The target was an SMI1/KNR4 family protein from Bacillales, possibly a single domain of it. Its site comprised a helical face, an adjoining strand and nearby loops, and the binder was a 118-residue nanobody. All structures and binding effects described here were computed, not measured in a laboratory.

Target sequence: MIFEKISFYPGKITYEDFDIDINKPLDFEDDGLKEDMFKVQYPDNFILDIGWYSGVNKFNIYIIKDFDWDNPIKKTECDLVDLYSKTETYAVYIRDLLSN

Starting nanobody, numbered sequentially along the chain: EVQLQASGGGLVQPGGSLRLSCAASGITVSTLFMSWYRQAPGKQREVVATISSRGNTYYQDSVEGRFTISRDMAKNTVYLQMNSLKPEDTAVYFCNADSVNDADVDYWGQGTQVTVSS

Predicted starting complex, target first:
């Protein structure tokens, strides 16, 4: 998994269905690029969600609160080269939101 | 206009120390998530340390206990104190500011090279 070194604590990975190699070009048939690729469930109904949207050929990374997909707390579009760092930053952001 | 000016890189022997500085203008560092990223040749860019707008600090496991992120509100500057440097810390280091109020906007400084070699 390309996110192996990222801590999602205190979240739990609830969905992971893709096969991306960061060192290879994207392969739409083999890499599992789809809208539902990776999801982490956190306390207080925070969700970190990653998908691919073929209409723009970008990954989308969302932080969602209380299942309100129409009004994400944070979102960004990114290419593969930034996917790891953006995901890591979003995990840090949620951890900070959950801290006292 | 937002500007992040990173400085303080250099060549240092293993076990040595460096302090990186990120002077900000056009933003206030205490209102943003401020991070140091690094990128070694052939590697993905990774986040090394973050100080949140609330003042909480977060570190990558490989640097925790050796690196310290801090900020000086009066100088509007973020620092990365890097102690006990190892060859694997060799990379270009970048300062980043992430807007808490705009889900889709962040700012990057130019990189500063850190080389750890005997």

In the starting model, the binder's framework and CDR2 lay along the target's Y84–D96 helical stretch, while CDR3 reached the strand around K74. Each mutant was built on the baseline, the best design up to that point, and compared with it.

Mutant Y58D+D104N was flagged as down in predicted affinity. In the baseline, Y58 of CDR2 lay against target V92, R95 and D96 and hydrogen-bonded to D96, while D104 of CDR3 bonded to target T76. The mutant could not be placed reliably. A carboxylate near D96 may have been repelled, but the two substitutions were not separated.

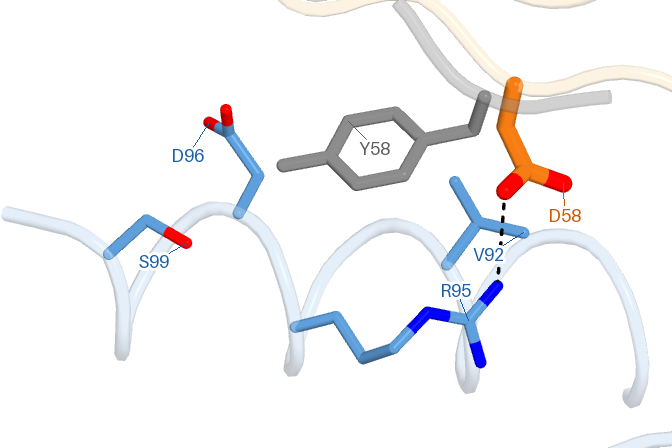
Y58D beside target V92, R95, D96 and S99, with the old side chain gray, the new one orange and target residues blue. The close-ups each come from a single predicted structure, whose polar contacts are dashed; the description keeps to bonds found in a majority of the models.

S52V was evaluated next and was predicted to be a far looser binder than the baseline. S52 in CDR2 had touched and hydrogen-bonded to target D96. Valine is branched and lacks the hydroxyl, which may explain why no dependable complex emerged.

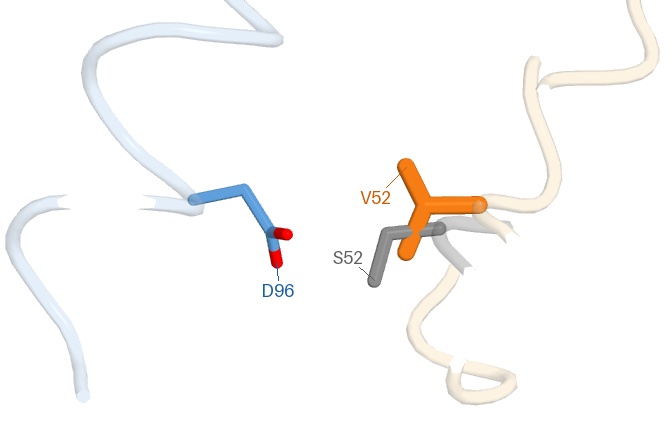
S52V beside target D96.

For the binder carrying S52G+S99L, modelled association was disfavored relative to the baseline, and the binding mode was uncertain. Glycine removed the hydroxyl that had engaged target D96. The binder's S99, in CDR3, had bonded to target K74 through its backbone, which leucine retains, so position 52 was the likelier, though unproven, cause.

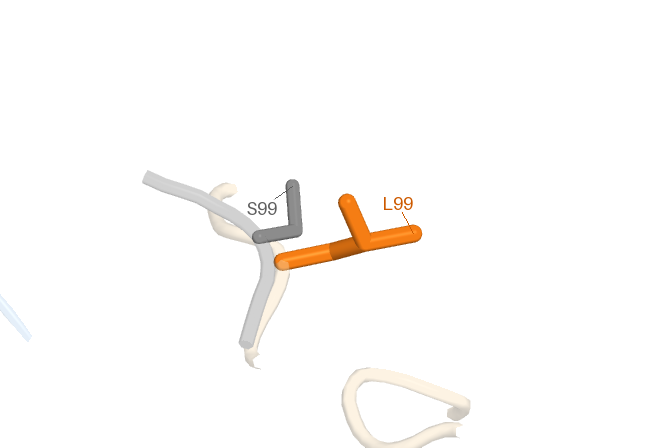
S99L, with no target residue near enough to be drawn.

R54K+V100I made the binder engage the target better in the predictions. In CDR2, R54 had hydrogen-bonded to the backbone of target D96, whereas K54 reached the backbones of both D96 and S99. In CDR3, V100 had touched only target Y93, while the larger I100 also met I73, K74 and L97. Binder D98 gained packing and a hydrogen bond with Y93. Either substitution could have contributed, and both entered the baseline.

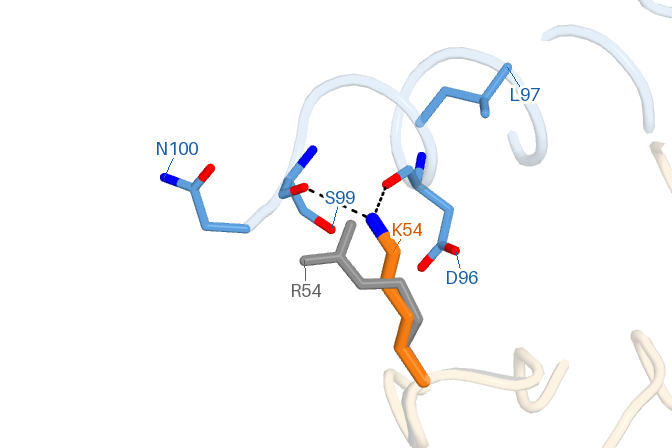
R54K beside target D96, L97, S99 and N100.

The F33L+N101E mutant looked like a step backward in predicted binding. F33 of CDR1 had rested on target Y93 and D96, but leucine kept only Y93, suggesting that a ring covered this surface better. CDR3 position 101 made no stable contact in either form. Binder D98 traded target Y93 for a bond to Y90, I100 lost target I73, and D102 gained a backbone bond to target K74.

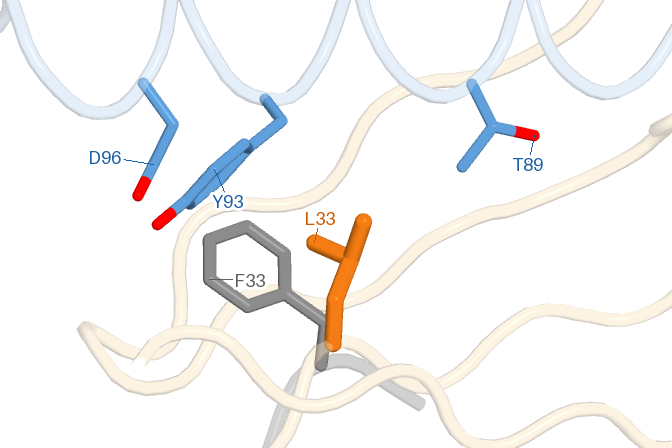
F33L beside target T89, Y93 and D96.

The D102Y+D106V variant's predicted affinity decreased. In CDR3, position 102 only grazed target K74 with either side chain, whereas valine abolished the salt bridge from D106 to target K86, a plausible cause. Binder D104 gained contact with target T76, but D98 lost Y93 and I100 lost I73.

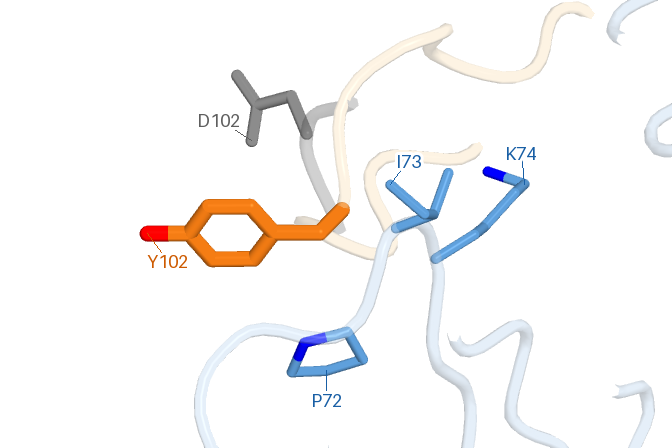
D102Y beside target P72, I73 and K74.

Mutant S52K+Y58F was flagged as sharply down in computed affinity and had no trustworthy placement. Both substitutions removed hydroxyls from residues that had bonded to target D96. Lysine could in principle pair with an aspartate, but may have been too long for position 52.

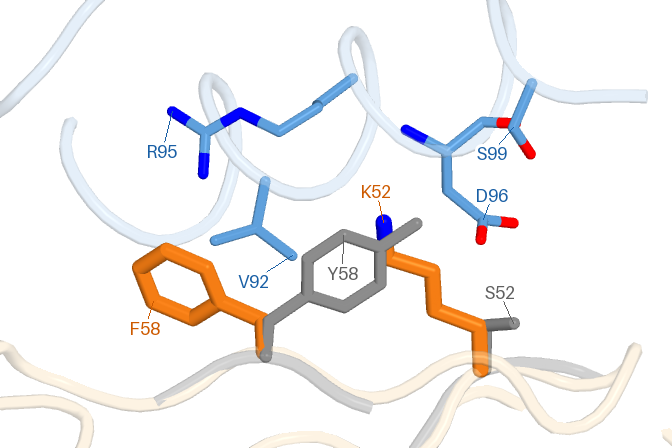
S52K+Y58F beside target V92, R95, D96 and S99.

On evaluation, D98N gave a looser predicted binder than the baseline. Asparagine kept the contacts with target Y93, but the salt bridge to target K74 became a neutral hydrogen bond, and binder I100 no longer touched K74. This single substitution suggested that the negative charge mattered.

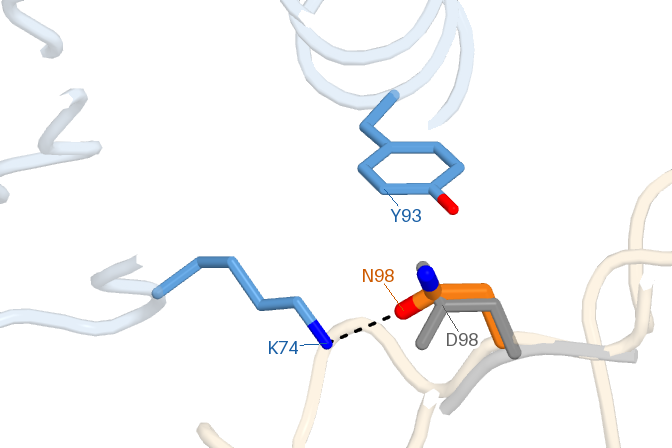
D98N beside target K74 and Y93.

With F33R+Y58L, predicted association was strongly disfavored, and the model settled on no reliable arrangement. The binder lost the rings that had covered target Y93 and D96 on one hand and V92, R95 and D96 on the other, along with the hydrogen bond from Y58. The individual costs were unresolved.

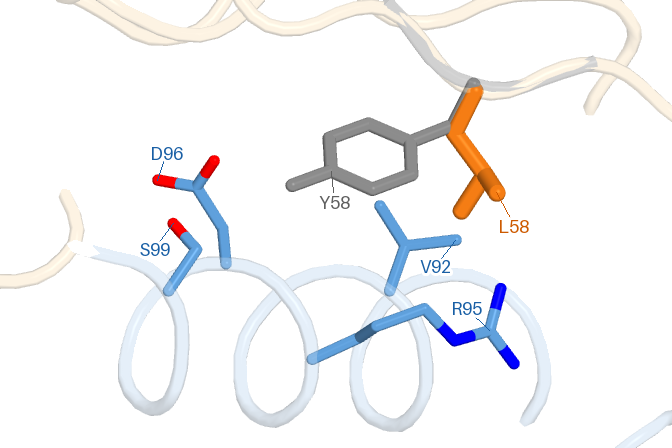
Y58L beside target V92, R95, D96 and S99.

S99R+D106E left predicted binding about the same, and the baseline was retained. E106 preserved the salt bridge to target K86, while R99 lost the backbone bond to target K74 and merely brushed it. New contacts from binder D98 and D102 to K74, and from F33 to target V92, may have compensated. D98 again lost Y93 and I100 lost I73, so those losses did not always carry a net penalty.

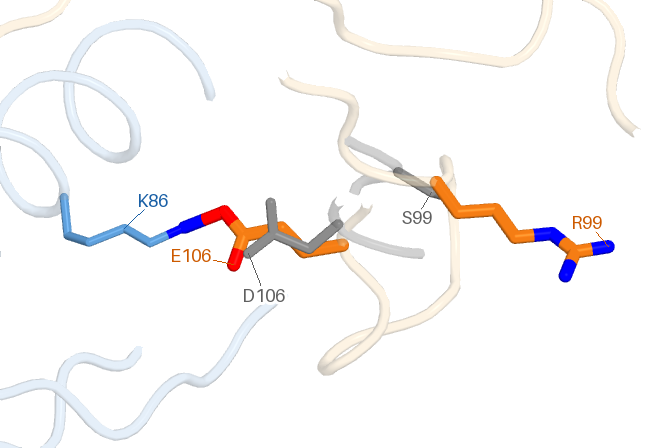
S99R+D106E, shown with target K86.

The A103G mutant looked like a setback in the predictions. Alanine in CDR3 had scarcely reached target K74, and glycine gained a backbone hydrogen bond to it, while binder D98 lost target Y93 and I100 lost I73. Added loop flexibility may have been costly, but the contacts gave no clear explanation.

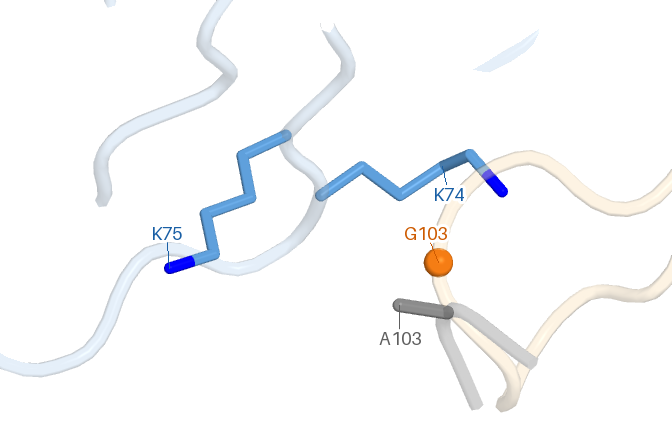
A103G beside target K74 and K75.

The I100T variant's computed affinity fell. Of the isoleucine's partners, target I73, K74, Y93 and L97, the smaller and more polar threonine kept only Y93. Binder D98 also lost its hold on Y93. This largely hydrophobic patch appeared to favor a larger aliphatic side chain.

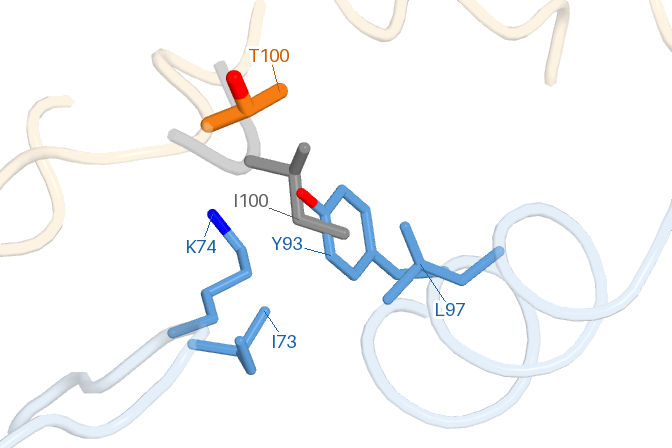
I100T beside target I73, K74, Y93 and L97.

Mutant K54Y+N56Y was flagged as far down in predicted affinity, with no credible complex. Both original CDR2 residues had hydrogen-bonded to target D96 and S99, K54 to their backbones. Two bulky rings probably could not reproduce that polar network at the end of the helix.

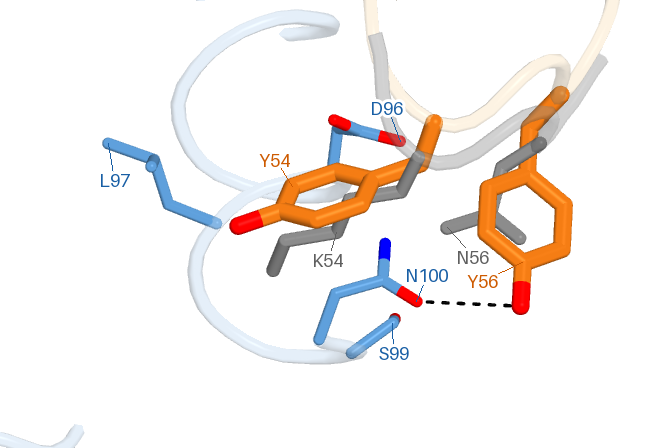
K54Y+N56Y beside target D96, L97, S99 and N100.

When F33Y+S99D was evaluated, it was predicted to be a tighter binder than the baseline. Y33 kept the ring's contacts with target Y93 and D96 and added a hydrogen bond to D96. Binder D99 preserved the backbone bond to target K74, and D102 gained one. The new hydroxyl and the extra negative charge near a lysine were both plausible contributors, and the pair was carried forward.

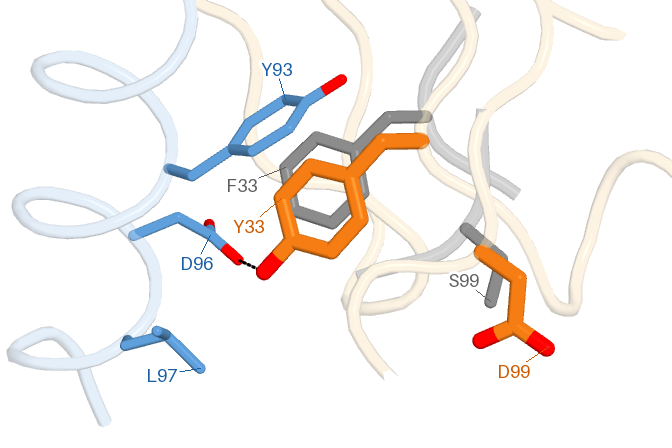
F33Y+S99D beside target Y93, D96 and L97.

For the binder carrying A103D, modelled association was favored over the baseline. Alanine had only skimmed target K74 and K75, whereas aspartate lay against K75 and hydrogen-bonded to its backbone. This apparently outweighed the loss of binder I100's contact with target I73 and of V105's backbone bond to K74. The mutant became the baseline.

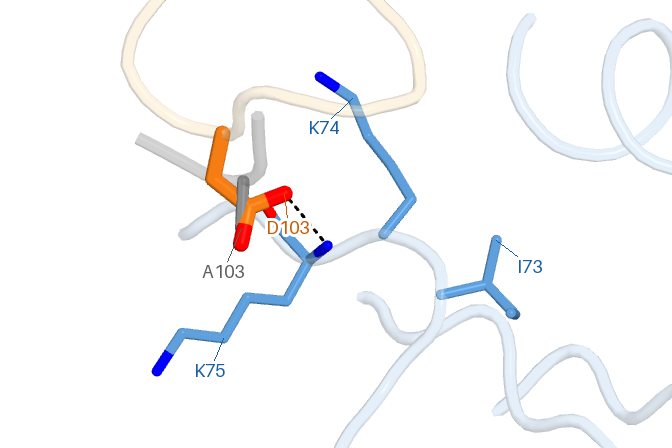
A103D beside target I73, K74 and K75.

Y33S+D103E made predicted binding much worse. S33 had no lasting contact where tyrosine had engaged target Y93 and D96. E103 kept the charge but lost the bond to target K75, only grazing it and K74. Hydrogen bonds from binder D98 to Y93 and from D102 to K74 also disappeared. Side-chain length plausibly mattered at both positions, although neither was isolated.

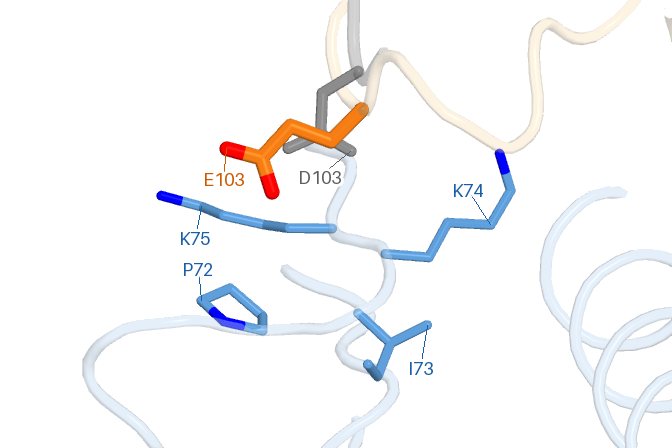
D103E beside target P72, I73, K74 and K75.

The Y58S mutant looked like a large step backward in computed binding. Tyrosine had spanned target V92, R95 and D96, but serine made only marginal contact with V92. A hydroxyl alone seemed insufficient without the ring to cover the helix and carry it to D96.

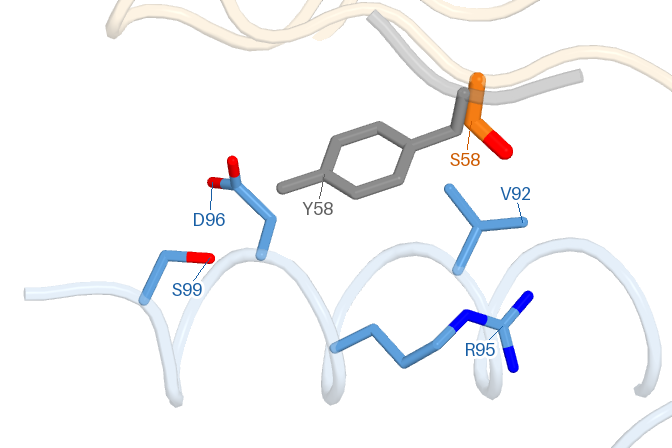
Y58S beside target V92, R95, D96 and S99.

The S52Y variant's predicted affinity dropped steeply, and its position on the target was undetermined. Tyrosine retained a hydroxyl, but probably could not fit where serine had bonded to target D96. Together with the glycine, valine and lysine mutants, this suggested a need for a small hydrogen-bond donor.

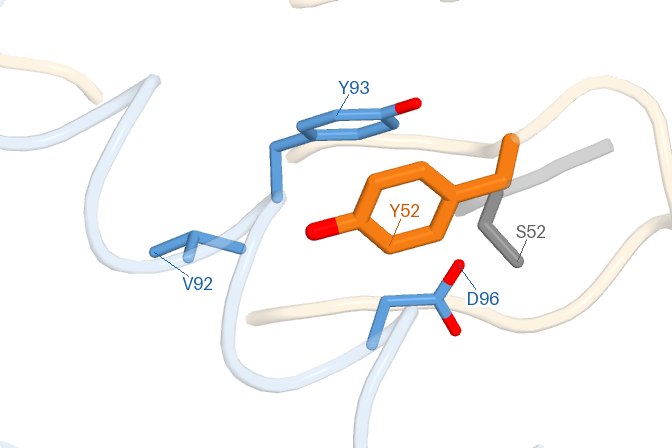
S52Y beside target V92, Y93 and D96.

The best design overall carried F33Y+R54K+S99D+V100I+A103D. It was predicted to bind far better than the starting nanobody, with a confidently modelled interface.

Final sequence: EVQLQASGGGLVQPGGSLRLSCAASGITVSTLYMSWYRQAPGKQREVVATISSKGNTYYQDSVEGRFTISRDMAKNTVYLQMNSLKPEDTAVYFCNADDINDDDVDYWGQGTQVTVSS

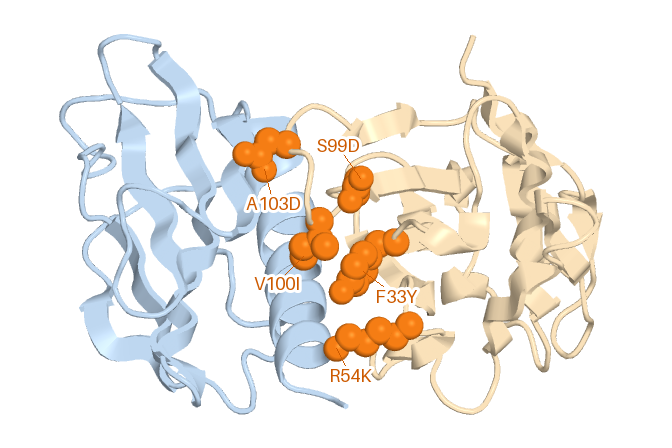
The whole final complex, with the target pale blue, the binder pale orange and side chains that differ from the start as orange spheres.

The predictions favored a binder that surrounded target D96 and the adjacent helix end with hydrogen-bond donors: a small serine at 52, lysine at 54, asparagine at 56, and tyrosines at 33 and 58, whose rings also covered target Y93, V92 and R95. In CDR3, they favored isoleucine at 100 against target Y93 and L97, aspartate at 98 for target K74, aspartate at 103 for the K75 backbone, and either acidic residue at 106 for K86. Binder position 99 acted through its backbone and was aspartate in the best design. Framework residues Y37, Q44, V47 and Q60 held the helix around target Y84–T89 but were not varied. The changes to avoid, some seen only in pairs, were replacing S52, removing the rings at 33 or 58, placing bulky aromatics at both 54 and 56, putting a small polar residue at 100 or glycine at 103, and neutralizing the acids that faced the target's lysines.